Student: One glutamate stands out on a strand of this target, a DUF4160 domain-containing protein from Bacteroidota, where it meets two loops of a nanobody binder.

The target sequence is: MPTISIIDSIKIDVYSREHPPPHFHAIYAEYEELIIISTLETYQGELPKTQRKKVIKWAKGREDILLENFKRLNPRL

The starting nanobody is: QLQLQESGPGLVKPSETLSLTCTVSGGSSRSAFLHVGWIRQPPGKGLEWIGDIYAGENTDYNPSLENRVTISVDTSKNQFSLKLSSVTAADTAVYYCARLRHVDYGDTRVDVRGQGTLVTVSS

Structure prediction before any mutation:
Amino acid sequence: MPTISIIDSIKIDVYSREHPPPHFHAIYAEYEELIIISTLETYQGELPKTQRKKVIKWAKGREDILLENFKRLNPRL
Amino acid sequence: QLQLQESGPGLVKPSETLSLTCTVSGGSSRSAFLHVGWIRQPPGKGLEWIGDIYAGENTDYNPSLENRVTISVDTSKNQFSLKLSSVTAADTAVYYCARLRHVDYGDTRVDVRGQGTLVTVSS
Repeated sequence: MPTISIIDSIKIDVYSREHPPPHFHAIYAEYEELIIISTLETYQGELPKTQRKKVIKWAKGREDILLENFKRLNPRL
Repeated sequence: QLQLQESGPGLVKPSETLSLTCTVSGGSSRSAFLHVGWIRQPPGKGLEWIGDIYAGENTDYNPSLENRVTISVDTSKNQFSLKLSSVTAADTAVYYCARLRHVDYGDTRVDVRGQGTLVTVSS
């Protein structure tokens, strides 16, 4: 199951068969943003400002765990 | 709601380059371009994956076509494109643009597809 957490209806997903750099997906309604794990900056996509702030607040301090999940799901990267 | 529309010439001469554009409308345009691609269906045959582009920069092409295919994105115009060089009659097909999403277990599936446009390669 790709979902790591759900934050106020925002899904945080990490997938297998991915591309570098290590990133996670934040999904809210029709919005989806790919966020680089090491920097918490946008790789691609967008979220509304309110939801993005919640995601970034949640992700700070969890970068090592997110990266561990990305590497586990993408061992050949 | 997200919509995709193919456009381009319906007739292309052998040895020339097939060039198609997909215009994206509705929904969140930045999110719509996370993963987009092209598929085709030759007459009387099944669907064939041409290629896709992920996060605006990671291209993956069908190995049987990879030396002739270019897929690119222009988010400023809400468009992405296909160029297929050196076409022959075998490239006659209905061409579809598509938006893709990751699904369970890391697989990728077509989420939204255009209506398709017939491209005929003929002298």

How should I read the replacements?

Tutor: As predictions: all the structures and binding outcomes here are computed, and none is measured. Each step changes the reference, meaning the best design so far. Numbering runs sequentially along each chain, with no antibody scheme, which makes your glutamate target Glu32.

Student: Binder Leu34, in CDR1, rests against target Glu32, Leu34, Gln44 and Gly45. How does Leu34 to Lys alter the interaction?

Tutor: The predicted interaction is diminished, so the reference stands. No reliable pose emerges, though burying a charge in this spot may be costly.

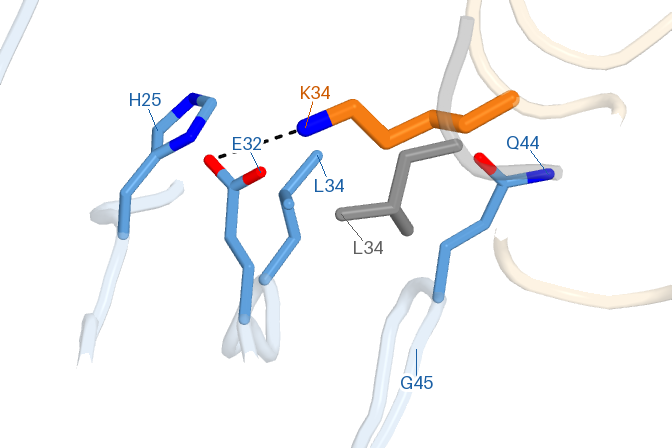
Binder Leu34 to Lys, with the old side chain gray, the new one orange, and target residues including Glu32, Leu34 and Gln44 blue. Here and below, any dashes link polar atoms that lie close in one sampled model; the text goes by what most predictions agree on, which may be fewer bonds.

Student: Binder Ala55, in CDR2, touches target Tyr43 and Gln44. Is binding preserved with Ala55 to Phe?

Tutor: Yes, essentially preserved in the prediction, and Ala stays. The ring meets target His19, Leu34 and Tyr43, while contacts gained and lost elsewhere may cancel out.

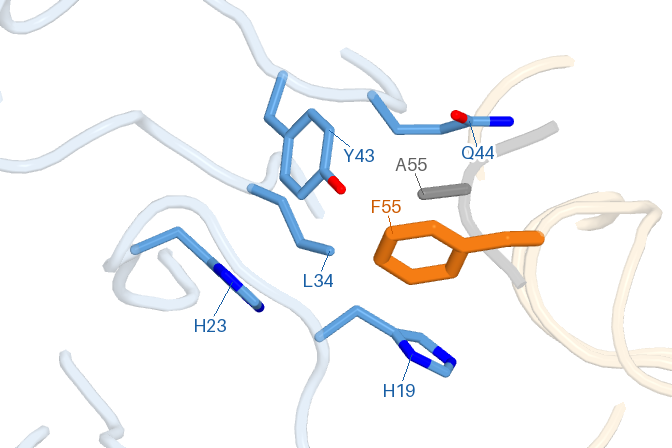
Binder Ala55 to Phe, near target His19, Leu34, Tyr43 and Gln44.

Student: Binder Arg30, in CDR1, lies against target Gly45 and Glu46. Could Arg30 to Lys give a tighter hold?

Tutor: No, the modelled hold stays similar, and the reference is unchanged. Lys offers the same charge and touches the same pair.

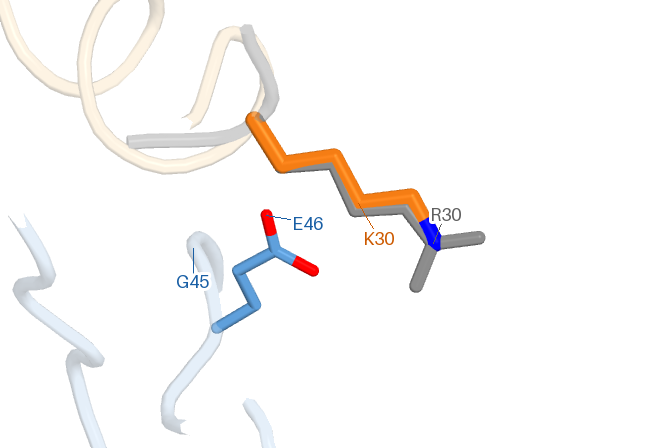
Binder Arg30 to Lys, beside target Gly45 and Glu46.

Student: Binder Glu57, in CDR2, hydrogen-bonds to target Tyr43. True or false: Glu57 to Arg changes predicted binding very little.

Tutor: True, so Glu remains. Arg leans on Tyr43 without the hydrogen bond, suggesting that neither that bond nor the charge matters much.

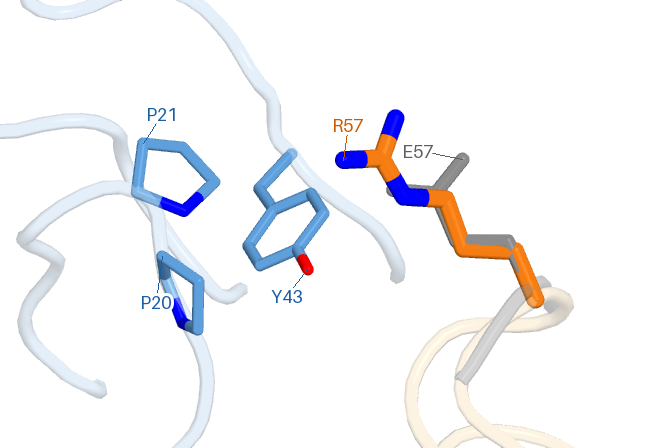
Binder Glu57 to Arg, with target Pro20, Pro21 and Tyr43.

Student: Binder Asp107, in CDR3, forms a salt bridge with target Arg17. What is the net effect of Asp107 to Gly?

Tutor: No net effect is predicted, and Asp stays. Gly hardly reaches Arg17, and among other shifts, binder Arg99 gains a hydrogen bond to the backbone of target Glu30. The bridge may be worth little, or its loss may be offset.

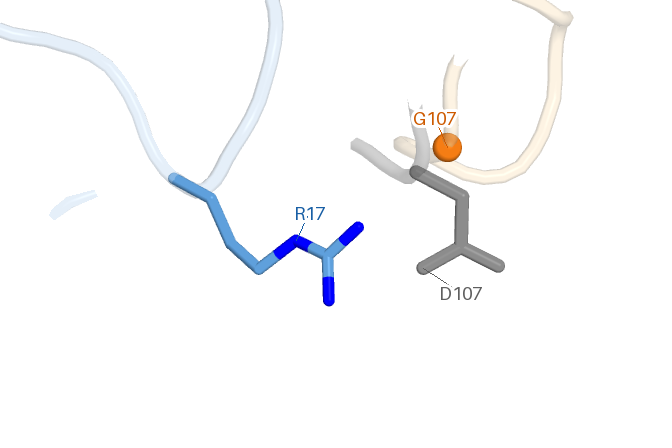
Binder Asp107 to Gly, with target Arg17.

Student: Binder Ser31, in CDR1, nestles against target Tyr31 and Glu32, with hydrogen bonds to the backbone of Glu32 and Glu46. What does Ser31 to Trp do to the interaction?

Tutor: It diminishes the computed interaction, so Ser is kept. There is no dependable pose to inspect, but such a large ring probably cannot fit so close to the target's backbone.

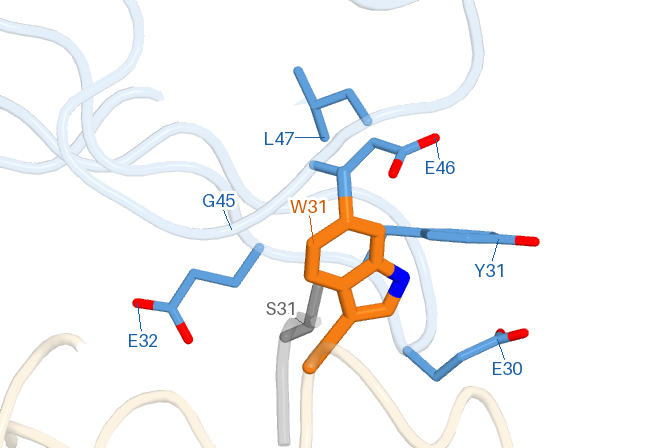
Binder Ser31 to Trp, among target Tyr31, Glu32, Gly45 and Glu46.

Student: Back to binder Glu57 and its hydrogen bond to target Tyr43. Does binding survive Glu57 to Asp?

Tutor: Yes, predicted binding is essentially preserved, and the reference stands. The shorter acid only grazes Tyr43, again suggesting a dispensable bond.

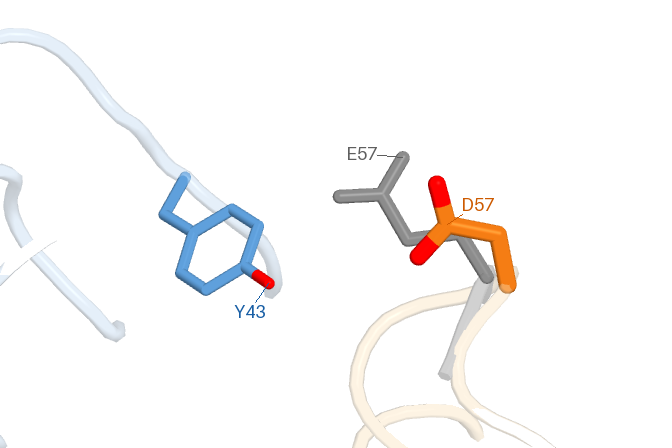
Binder Glu57 to Asp, beside target Tyr43.

Student: The backbone of binder Tyr105, in CDR3, hydrogen-bonds to target Ser16. Could Tyr105 to Lys tighten the hold?

Tutor: No, the expected hold is similar, so Tyr stays. Lys keeps that bond, presumably because the main chain supplies it.

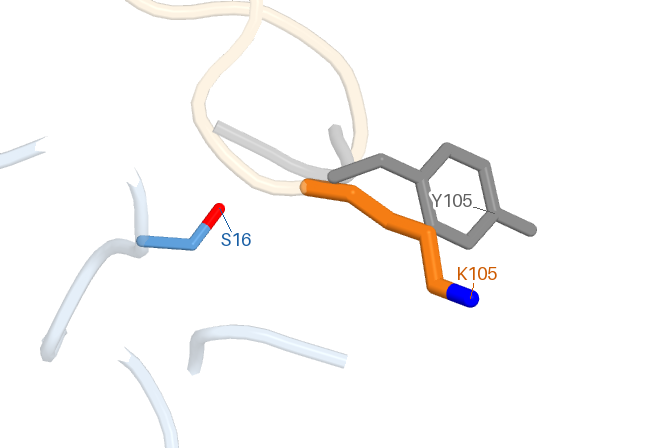
Binder Tyr105 to Lys, beside target Ser16.

Student: Binder Leu34 still sits on target Glu32, Leu34, Gln44 and Gly45. True or false: Leu34 to Ile makes very little difference.

Tutor: False; predicted binding improves greatly, and this becomes the reference. Ile touches the same residues, while binder Tyr105 gains contact with target Met1 and binder Arg30 leaves target Gly45. That hardly explains so large a gain. Perhaps Ile, branching nearer the backbone, fits better or steadies the loop.

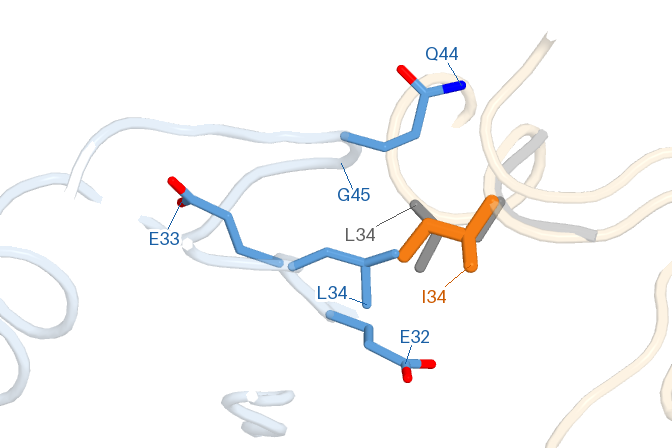
Binder Leu34 to Ile, among target Glu32, Leu34, Gln44 and Gly45.

Student: Binder Arg30 now touches only target Glu46. What is the net effect of Arg30 to Lys on this reference?

Tutor: A net gain in predicted binding, so Lys is carried forward. It reaches target Gly45 as well as Glu46. Earlier, Arg already touched both, which may be why the same replacement helps only now.

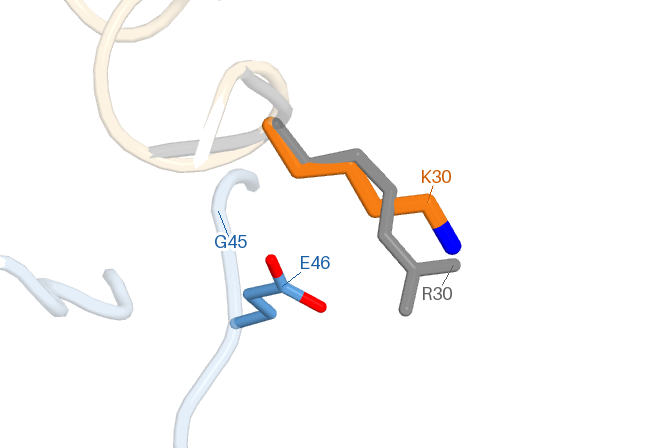
Binder Arg30 to Lys, with target Gly45 and Glu46.

Student: Binder Ser28, in CDR1, touches target Tyr31 and hydrogen-bonds to Glu46. How does Ser28 to Asp alter the interaction?

Tutor: The modelled interaction is greatly diminished, and Ser stays. Asp touches target Glu30 and Tyr31 but loses the hydrogen bond. Repulsion from the nearby glutamates likely contributes, despite a new salt bridge between binder Lys30 and target Glu46.

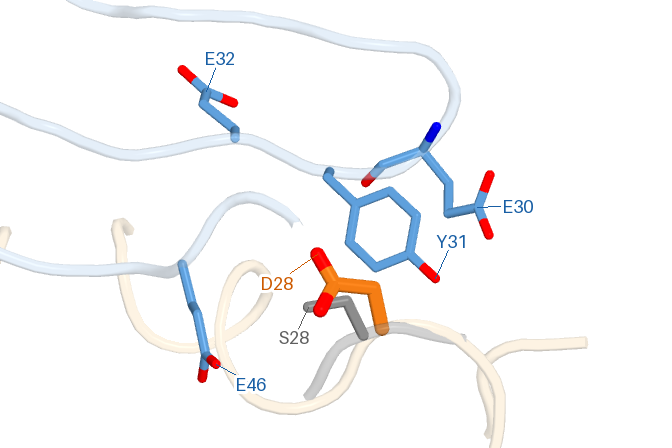
Binder Ser28 to Asp, near target Glu30, Tyr31, Glu32 and Glu46.

Student: Binder Phe33, in CDR1, makes a backbone hydrogen bond to target Gln44. Is binding preserved with Phe33 to Ser?

Tutor: No, predicted binding is sharply reduced, so Phe remains. Without a trustworthy pose, contacts cannot tell us why. The ring may support the loop's shape.

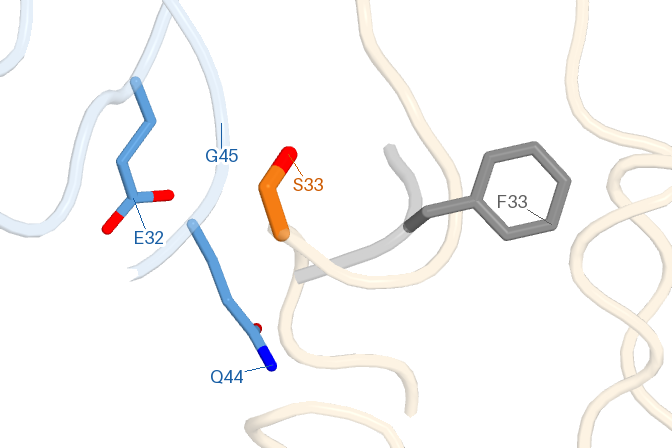
Binder Phe33 to Ser, with target Glu32, Gln44 and Gly45.

Student: Binder Tyr54, in CDR2, hydrogen-bonds to target Glu18, His23 and His25, and lies against Glu18, His19 and Leu34. Could Tyr54 to Phe give a tighter hold?

Tutor: No, a looser hold is predicted, and Tyr is kept. Phe touches target His19, His23, Leu34 and Tyr43. Keeping a bulky ring beside polar groups, with no hydroxyl to satisfy them, is plausibly the cost.

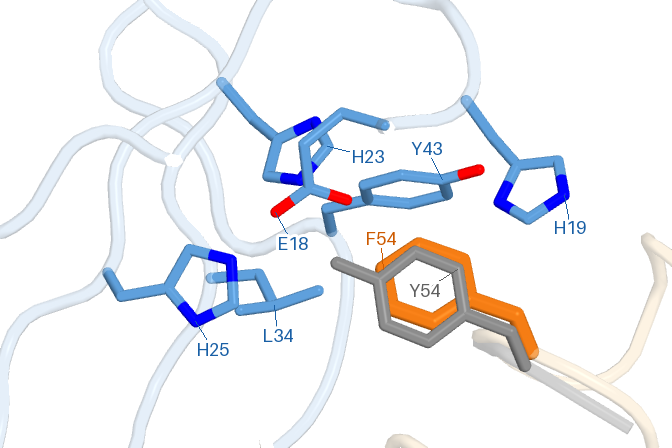
Binder Tyr54 to Phe, among target Glu18, His19, His23 and His25.

Student: Binder Val103, in CDR3, just brushes target Tyr15. True or false: Val103 to Asp changes very little.

Tutor: False; computed binding improves, and Asp joins the reference. It has no lasting target contact. Binder Tyr105 even loses target Met1 and Ser16, and binder Arg99 loses a salt bridge to target Glu32, so the contacts do not explain the gain.

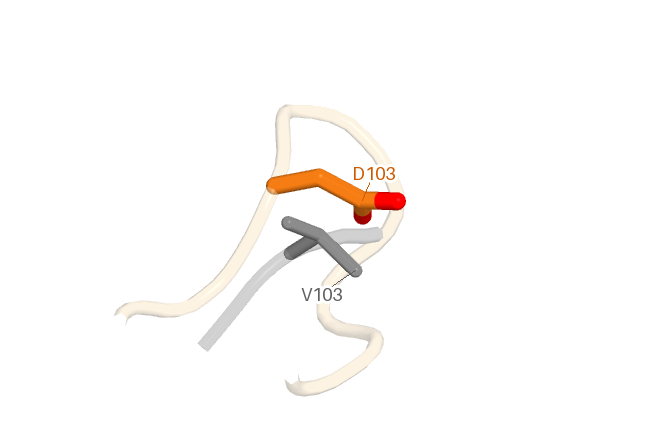
Binder Val103 to Asp, with no target residue near enough to draw.

Student: Binder Arg101, in CDR3, forms a salt bridge with target Glu32. What is the net effect of Arg101 to Asn?

Tutor: A large net loss in predicted binding, so Arg stays. Short, neutral Asn scarcely reaches Glu32, which suggests that this charge pair is an anchor.

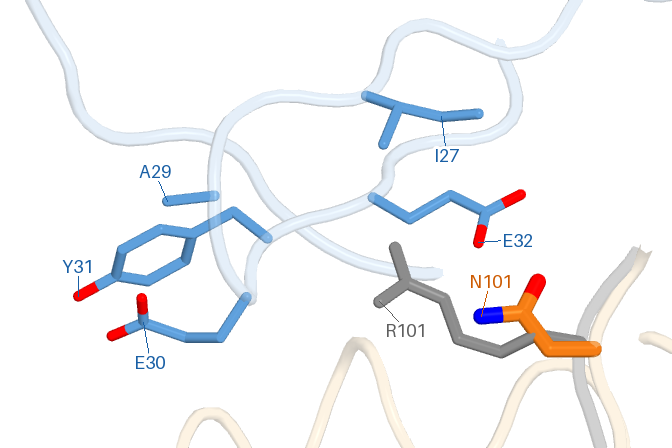
Binder Arg101 to Asn, near target Glu30, Tyr31 and Glu32.

Student: Binder Ser31 still touches target Tyr31 and Glu32 and bonds to the target's backbone. How does Ser31 to Gly alter the interaction?

Tutor: The predicted interaction is greatly diminished, and Ser remains. Gly loses the hydrogen bonds and only skims target Glu32 and Gly45. Taken with Trp, this suggests a need for a small side chain that can hydrogen-bond.

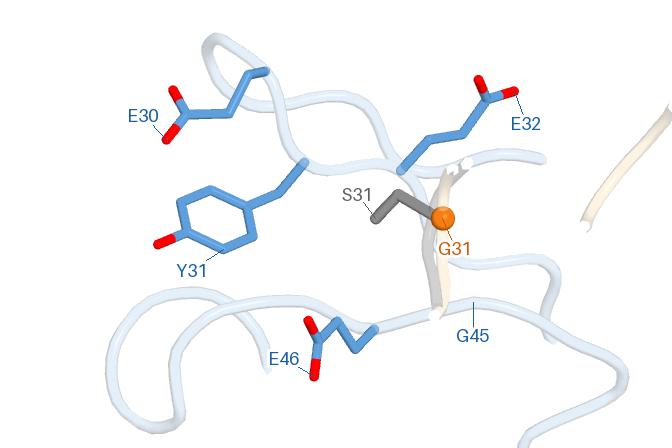
Binder Ser31 to Gly, among target Tyr31, Glu32, Gly45 and Glu46.

Student: Binder Asn58, in CDR2, rests on target His19. Is binding preserved with Asn58 to Thr?

Tutor: No, modelled binding is reduced, so Asn stays. Thr still touches His19, but binder Tyr54 no longer lies against target Glu18. The branched side chain may disturb its neighbours.

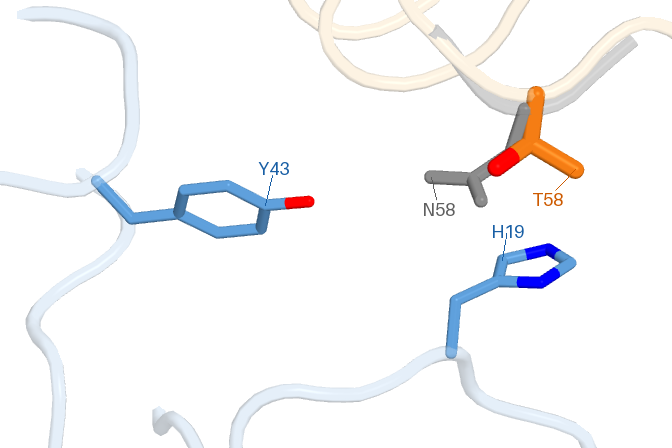
Binder Asn58 to Thr, with target His19 and Tyr43.

Student: Binder Tyr54 retains its hydrogen bonds to target Glu18, His23 and His25. Could Tyr54 to Ala tighten the hold?

Tutor: No, the predicted hold stays similar, and the reference stands. Ala makes no persistent contact, but backbone hydrogen bonds appear from binder Gly56 to target Tyr43 and Gln44, and from binder Phe33 to Gln44. Removing the ring may let the loop settle and compensate in a way that Phe does not allow.

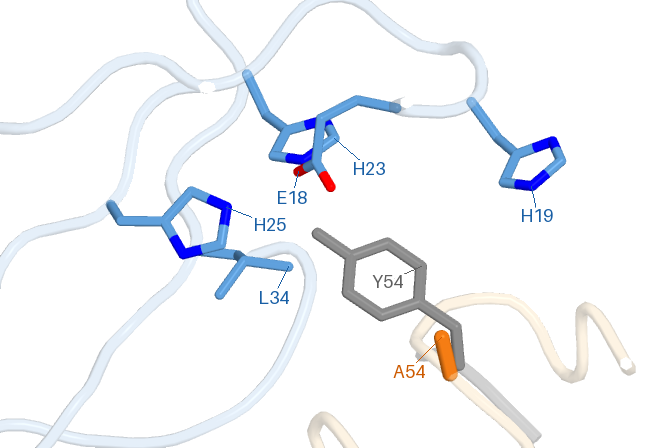
Binder Tyr54 to Ala, with target Glu18, His19, His23 and His25.

Student: Which design comes out best overall?

Tutor: The one carrying Leu34 to Ile, Arg30 to Lys and Val103 to Asp. It is predicted to bind far better than the start, with a confidently modelled interface.

Its sequence is: QLQLQESGPGLVKPSETLSLTCTVSGGSSKSAFIHVGWIRQPPGKGLEWIGDIYAGENTDYNPSLENRVTISVDTSKNQFSLKLSSVTAADTAVYYCARLRHDDYGDTRVDVRGQGTLVTVSS

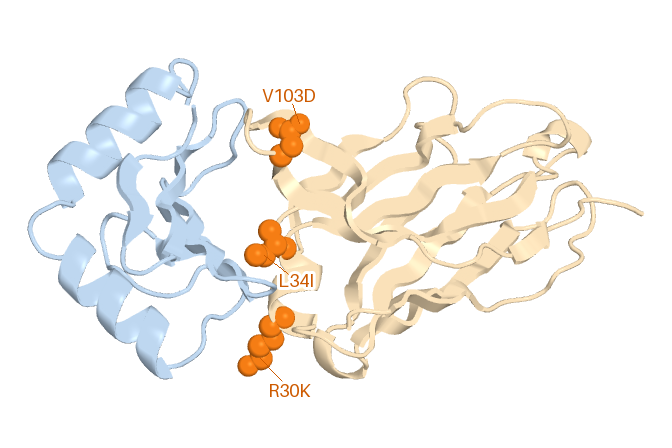
The whole final complex, with the target pale blue, the binder pale orange, and side chains that differ from the start as orange spheres.

Student: So what does this target want from a binder?

Tutor: The predictions favor a CDR1 fitted closely to the acidic surface around target Glu32 and Glu46. On the binder, that means small hydrogen-bonding serines at 28 and 31, Phe at 33, branched hydrophobic Ile at 34 and, alongside that Ile, Lys at 30. In CDR3 they favor the long, positive Arg101 paired with target Glu32, plus Asp103 for unclear reasons. In CDR2 they prefer Asn to Thr at 58, and Tyr or Ala to Phe at 54. Binder positions 55, 57, 105 and 107 tolerate the replacements tried.

They argue against an acid at 28, either great bulk or no side chain at 31, losing the ring at 33, a positive charge at 34, and giving up the salt bridge at 101.